# Recognizing a charged and contoured site on a GrpB family protein

The site on this GrpB family protein poses a problem of mixed chemistry. Acidic and basic side chains lie close together beside a glycine-rich loop, while nearby helices interleave nonpolar groups with polar ones. A partner must fit this surface and compensate for the water it strips from charged groups.

Target sequence: MSKIPVIIVDYDPAWPGLFNTLKSSVEMSLGEVALSIEHVGSTSVPGLAAKPIIDMDVIVRAEDLGKATALLANIGYVHDGDGGIPGRERFRPPTGLPKHHLYVCAADNPELKHHLQFRDYLRAHPDAAAEYGLLKKHLAAVYGDDREGYSVAKTEFITTILSRCSYFCGALL

Starting design, a 66-residue minibinder: GLSKEEIRQILREMLSFGDDSEAARRYVVKKYGADGMRAAFVQALNSEEFPLSDYDIARLVRIVYQ

The two are predicted to dock like this:
């Protein structure tokens, strides 16, 4: 509901285990249709304070989206369109599982590449991840349920962090 | 407010211009108006139907507000 404030919690070391449990269930259903399954989003970065929801990208061949949809349906996932991200299909999980978002996309999807690069950068720069986590907690407290204000304020800092890291790393574009 | 399908379409069109935020903004504002563009983003933020990553949100903010 839109009345619930933005919730940011400290990194939970149980998140990788929760991801792996969810991944195993999905792999069992999809078999070789799943080329890989990636832990993405802020819960995939050690030390990063985050909304406590696991994000998963299931990578398939483009022609296998229909097979993946049918196999996911057999374990209770419901296809819910692309959510506005081109080529990245969202699936709603069944009740009774840890909170997570499941997405299916093709291996060559540029949006997948961007999400993995952002994750991998933060994994490689724990000071930046910690600083970003502290900012998110601060902005969540200041903005409360003003999600627009929270998102705008957060973006200024993300842009600053990426500028510093591009200068330092030289390869992030 | 906008329907789920309208929000989906507007977000998709914003994100279809790669790094060219100015081109995205010009196209989407011409087609839907500035108010329509902002409404789609704000309604998506306030909905469980549109989970956006931090990276996606930053891209959309640059299009809508910058």
């Amino acid at each position: 509901m839109s009345k619930i404030p933005v919730i940011i919690v400290d990194y939970d070391p149980a998140w990788p285990g929760l991801f792996n449990t969810l991944k195993s269930s999905v792999e069992m259903s999809l078999g070789e249709v799943a080329l890989s399954i990636e832990h993405v989003g802020s819960t995939s970065v050690p030390g990063l304070a985050a909304k406590p929801i696991i994000d998963m990208d299931v990578i398939v061949r483009a022609e296998d989206l229909g097979k993946a949809t049918a196999l996911l349906a057999n374990i209770g996932y419901v296809h819910d369109g692309d959510g506005g991200i081109p080529g990245r299909e969202r699936f709603r999980p069944p009740t009774g599982l840890p909170k997570h978002h499941l997405y299916v996309c093709a291996a060559d999807n540029p949006e997948l590449k961007h999400h993995l690069q952002f994750r991998d950068y933060l994994r490689a720069h724990p000071d930046a991840a910690a600083e970003y986590g502290l900012l998110k907690k601060h902005l969540a407290a200041v903005y409360g349920d003003d999600r627009e204000g929270y998102s705008v304020a957060k973006t200024e800092f993300i842009t600053t962090i990426l500028s510093r890291c591009s200068y330092f790393c030289g390869a992030l574009l | 407010g906008l329907s789920k399908e309208e929000i989906r379409q507007i977000l998709r069109e914003m994100l279809s211009f790669g790094d060219d935020s100015e081109a995205a903004r010009r196209y989407v504002v011409k087609k839907y108006g500035a108010d329509g563009m902002r409404a789609a983003f704000v309604q998506a933020l306030n909905s469980e139907e549109f989970p956006l990553s931090d990276y996606d949100i930053a891209r959309l903010v640059r299009i809508v507000y910058q």

All structures and binding effects here are computed, not measured.

At the start, binder helix 1 meets the target's D80–P86 stretch, and helix 3 lies against target E148. The binder's next loop passes target R90 and H101, and helix 4 reaches the target helices bearing H115, Y132 and T155. Each mutant is made from the running best and compared with it. When two changes come together, the outcome belongs to the pair.

## Helix 3, helix 4 and the loop between them

The first mutant combines N46→D in helix 3 with V61→I in helix 4 and is predicted to bind far more weakly. Binder position 46 only grazes the target in either form. Binder V61 rests against target V152 and T155, and isoleucine also reaches S151. Elsewhere, binder E49 loses its salt bridge to target R92, and binder D54 its hydrogen bond to target S42. The extra bulk may displace helix 4, though the new charge could also matter.

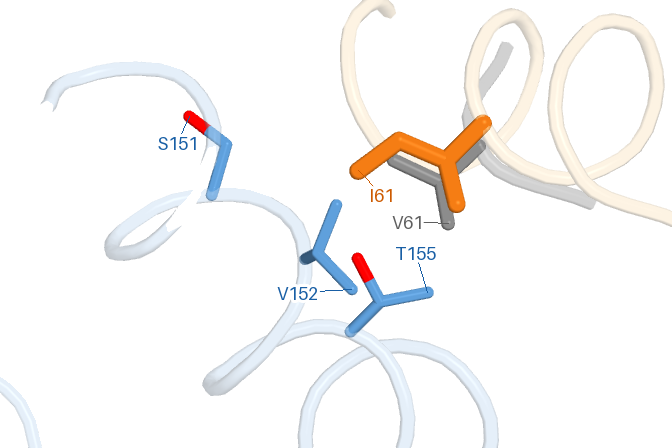
V61→I beside target S151, V152 and T155, with the old side chain gray, the new one orange and target residues blue. Each close-up shows one of several predicted models, with close polar atoms joined by dashes; a bond that most other predictions lack is treated as absent in the text.

Pairing F41→I in helix 3 with E48→Q in the loop ranks far lower. Binder F41 originally brushes target S151, and binder E48 makes a backbone hydrogen bond with target R90. The mutant cannot be placed reliably on the target, so contacts cannot identify the cause.

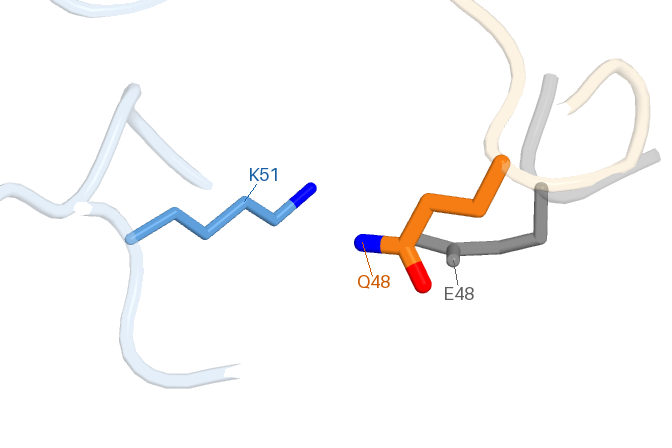
E48→Q near target K51, with the mutant overlaid on the earlier design's pose.

With G36→R in helix 3 and E49→D in the loop, predicted binding is essentially unchanged. Binder position 36 makes no lasting contact either way. The shorter acid at 49 keeps a backbone hydrogen bond with target R90, but gives up both the salt bridge to target R92 and a close approach to the like-charged target D80. Lost attraction and relieved repulsion may cancel. The starting design remains the running best.

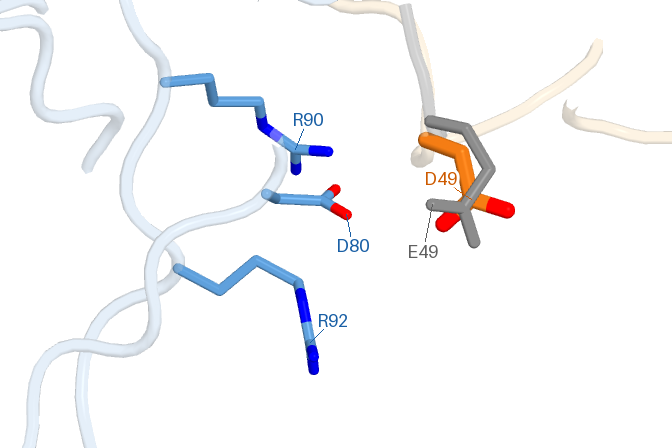
E49→D with target D80, R90 and R92.

## Helix 1 and the glycine-rich loop

R8→H in helix 1, together with S53→T in the loop before helix 4, is predicted to impair binding. Binder R8 forms a salt bridge with target D82 and lies against G83; histidine exchanges these for a hydrogen bond to target R90. Threonine at 53, like serine, makes only glancing contact. Binder F50 also leaves target G83, so reduced coverage of that glycine may contribute.

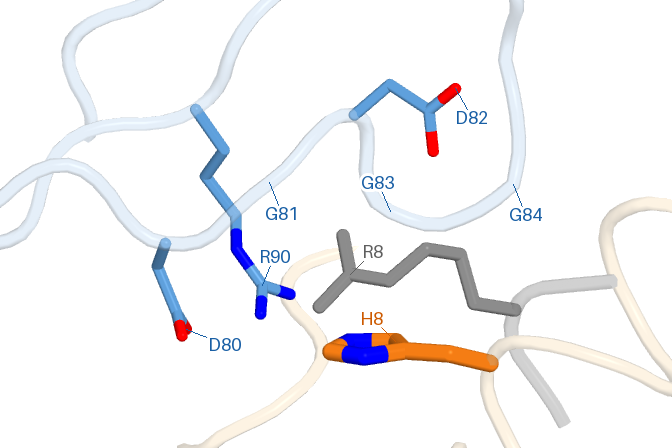
R8→H beside target D80 through G84 and R90.

A mutant carrying R8→W and, in helix 3, L45→R ranks far lower. No dependable bound arrangement emerges. The changes remove the charge that pairs with target D82 and the leucine that nestles against target R147, E148 and S151. Either large replacement might be hard to accommodate.

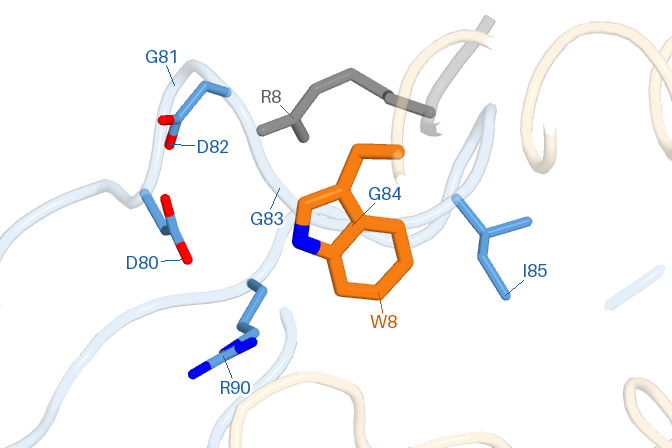
R8→W with target D80 through I85 and R90.

R8→A and L15→I, both in helix 1, are predicted to improve binding. Alanine gives up the salt bridge to target D82 but still touches G83. Isoleucine keeps leucine's contact with target P86 and adds I85. Binder E49 meanwhile loses both its pairing with target R92 and its proximity to target D80. A closer nonpolar fit to the target loop plausibly outweighs the lost ion pairs. This mutant becomes the running best.

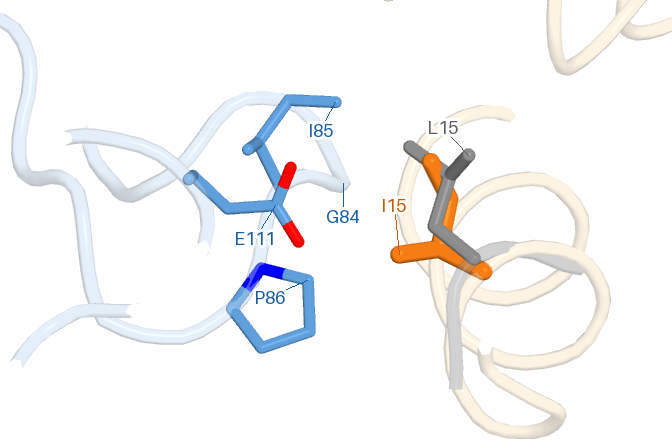
L15→I with target G84, I85, P86 and E111.

Adding R12→K in helix 1 and V61→T in helix 4 gives a design predicted to bind worse. Lysine preserves arginine's salt bridge to target D82, its backbone hydrogen bond with G84, and its contact with G84 and P86. Threonine, like valine, touches target V152 and T155. The contacts do not explain the decline, although placing a hydroxyl where a methyl sat may carry a desolvation cost.

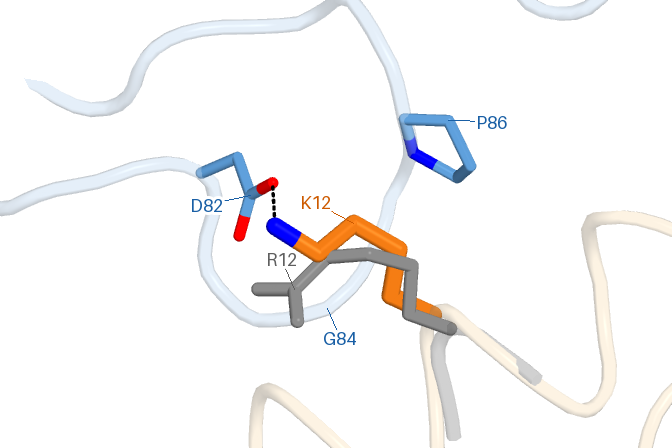
R12→K beside target D82, G84 and P86.

With A8→E and I15→T in helix 1, the modelled interface improves. Glutamate stays against target G83 and adds a salt bridge to target R90. Threonine trades the nonpolar contacts with target I85 and P86 for a hydrogen bond to the G84 backbone, and binder R12 also lets go of target P86. Glycine leaves its backbone accessible, which may suit a short hydroxyl-bearing partner. Binder position 8 has now paired with both an acid and a base, showing how closely the target's opposite charges sit. Both changes are carried forward.

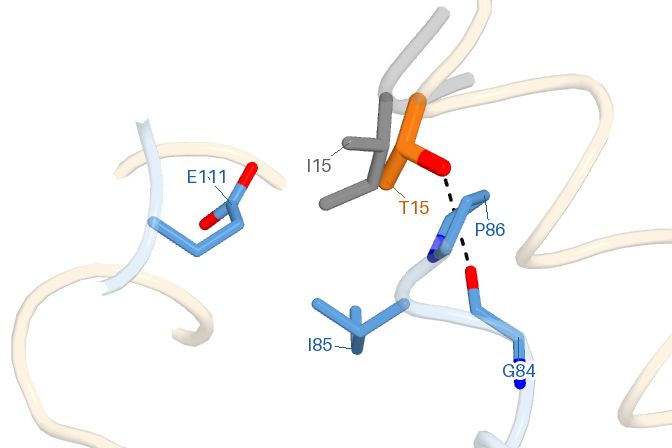
I15→T with target G84, I85, P86 and E111.

## Helix 4 and the target's helical face

P51→T in the loop and D54→I in helix 4 are predicted to impair binding severely. Threonine keeps proline's contact with target H101 and adds Y103. In the running best, binder D54 sits among target F118, Y132 and I158, hydrogen-bonding to Y132 and forming a salt bridge with K154. Isoleucine touches the same three neighbours but can make neither polar interaction, a likely cost. Binder S53 also loses its hydrogen bond to target H115, and binder I57 its contact with target S151.

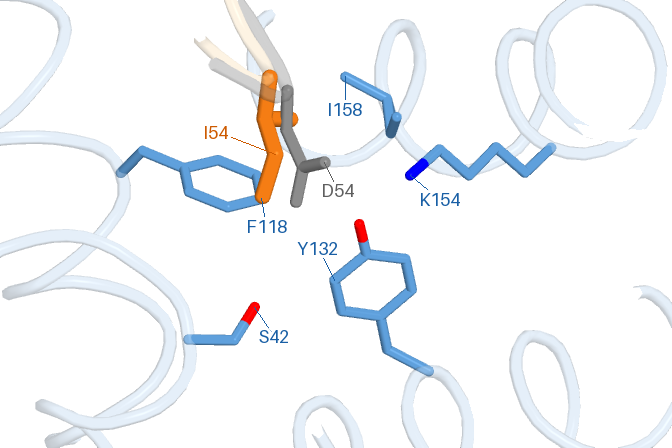
D54→I among target S42, F118, Y132, K154 and I158.

The combination of L11→D in helix 1 and A58→V in helix 4 ranks far lower. Binder L11 covers target G84, whereas aspartate finds no stable partner. Valine retains alanine's contact with target I158 and adds T155, while binder F50 gains contacts with target D80, R90 and F91. These additions may reflect a shifted fit, with valine crowding the helix or aspartate disfavoured near an acidic loop.

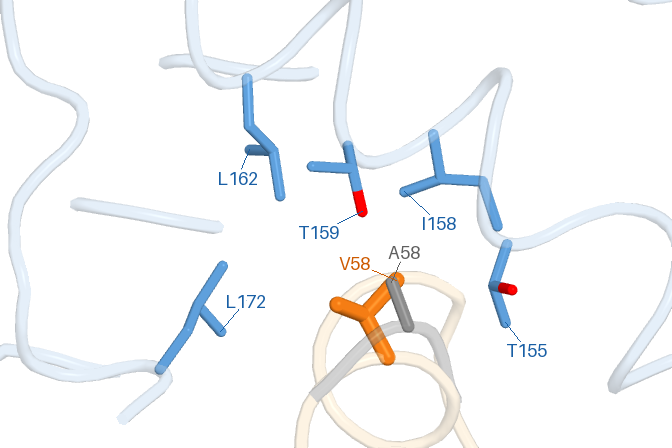
A58→V with target T155, I158, T159 and L162.

When T15→M in helix 1 accompanies V61→N in helix 4, the modelled interface deteriorates sharply. Methionine touches target I85 and P86 but forfeits the hydrogen bond to G84. Asparagine stays against target V152 and T155 and forms hydrogen bonds to S151 and T155. Further bonds appear elsewhere, including one from binder D54 to target S42. Such bonds replace bonds to water, so they may not repay the burial of a polar amide.

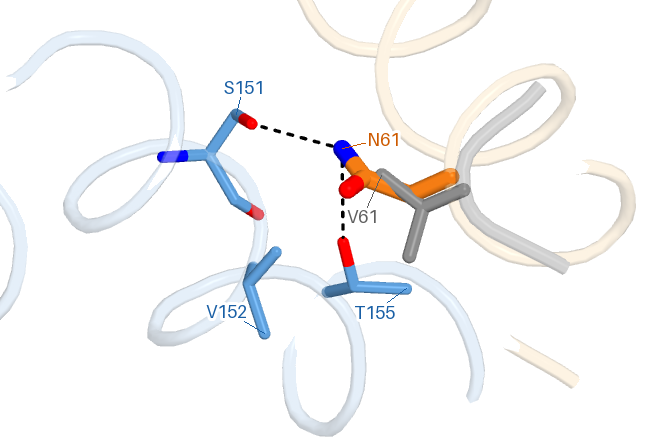
V61→N beside target S151, V152 and T155.

The mutant with S53→G in the loop and V61→E is predicted to bind far worse. Glycine loses serine's contact and hydrogen bond with target H115, although binder Y55 and D56 now engage that histidine. Glutamate hydrogen-bonds to target S151 and T155 but leaves V152, and binder L45 and I57 both lose target S151. A charge in valine's snug position and a more flexible loop are both plausible costs.

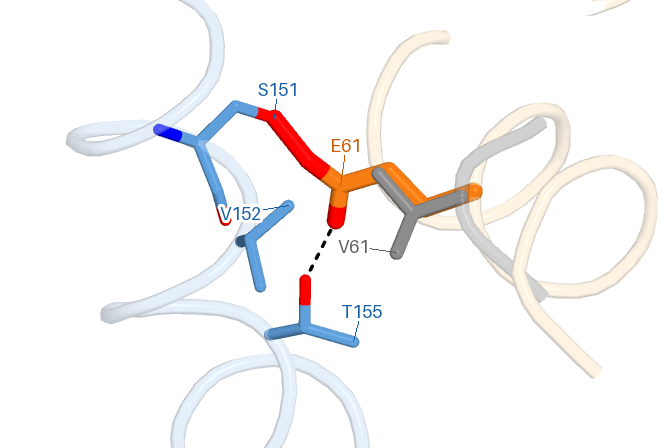
V61→E beside target S151, V152 and T155.

## Charged contacts and the binder's loops

R12→L in helix 1 with D54→M in helix 4 ranks far lower. The mutant has no trustworthy placement, so its contacts are unknown. Neither nonpolar replacement can supply the original salt bridges, to target D82 and K154 respectively, which may loosen two regions at once.

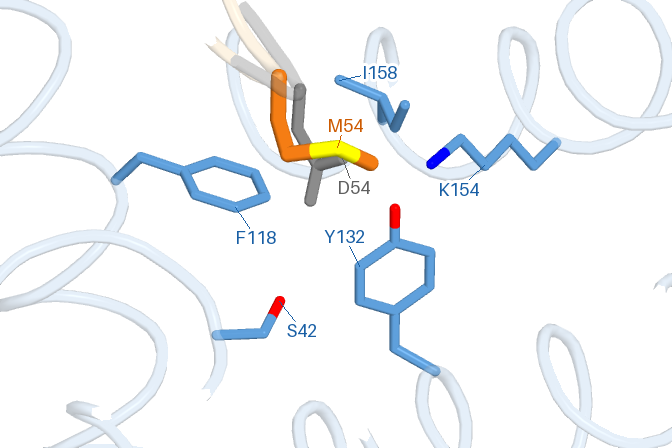
D54→M overlaid on the earlier design's pose, among target S42, F118, Y132, K154 and I158.

E8→D in helix 1 and D54→A in helix 4 are predicted to impair binding greatly. Again the bound geometry is uncertain. Aspartate at 8 keeps the charge but may fall short of target R90, while alanine lacks the carboxylate that engages target Y132 and K154. Every mutant that replaces binder D54 ranks far lower, which suggests its importance without isolating it.

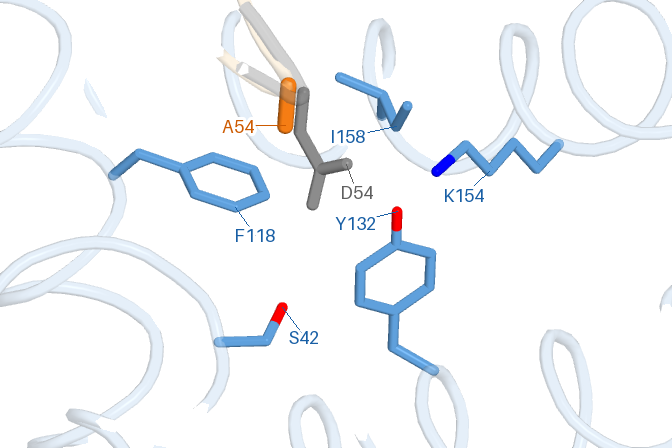
D54→A superimposed on the earlier design's pose, with target S42, F118, Y132, K154 and I158.

With S21→K in helix 2 and L52→F in the loop before helix 4, the design is predicted to bind more tightly. Binder position 21 has no persistent target contact before or after. Leucine at 52 has none either, but phenylalanine reaches target I85. Covering that nonpolar side chain is the visible explanation, though an indirect effect of the lysine is possible. Both changes enter the running best.

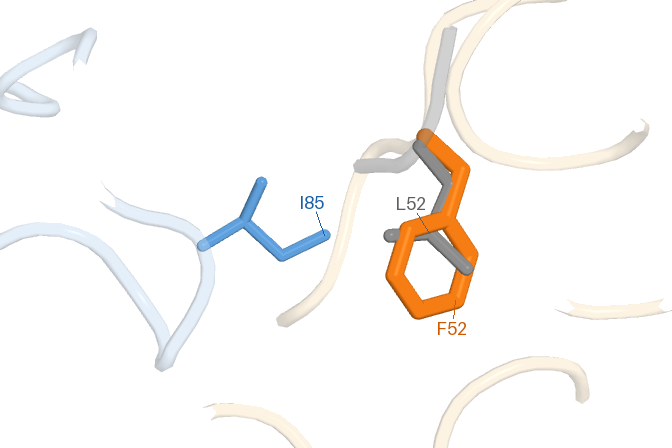
L52→F beside target I85.

With E8→F in helix 1 and D19→S in the loop after it, the design is predicted to bind more weakly. Phenylalanine still lies against target G83 but cannot form the salt bridge to R90, and binder F50 slips off target G83. Binder position 19 makes no lasting contact in either form, so the change at 8 seems the likelier cause.

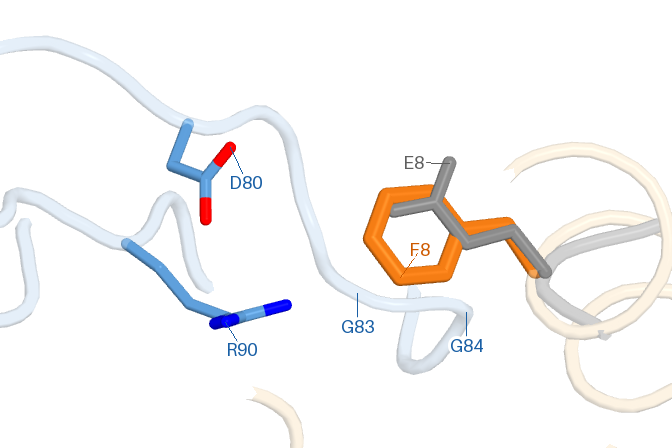
E8→F with target D80, G83, G84 and R90.

## The interface as a whole

The overall best carries R8→E, L15→T, S21→K and L52→F. It ranks far higher than the starting design, and its interface is predicted with confidence.

Final sequence: GLSKEEIEQILREMTSFGDDKEAARRYVVKKYGADGMRAAFVQALNSEEFPFSDYDIARLVRIVYQ

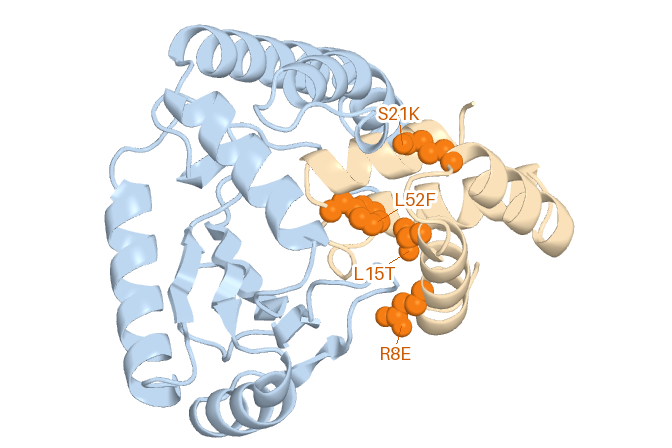
The whole final complex, with the target pale blue, the binder pale orange and side chains that differ from the start as orange spheres.

Because all changes come in pairs, preferences at single positions remain inferences. Along the target's glycine-rich loop, the predictions favor matched charges and close backbone contact: binder glutamate at 8 for target R90, arginine at 12 for target D82, and leucine at 11 and threonine at 15 for target G84. In the binder's loop, they favor aromatic rings at 50 and 52 over target G83 and I85, and serine at 53 for target H115.

On the helical face, they favor binder aspartate at 54 for target Y132 and K154, with nonpolar side chains of fitting size nearby: leucine at 45, alanine at 58 and valine at 61. They argue against removing the carboxylate at 54, putting an aromatic ring at 8, introducing charge at 11 or 45, enlarging 58, or making 61 larger or polar, even when the replacement adds contacts.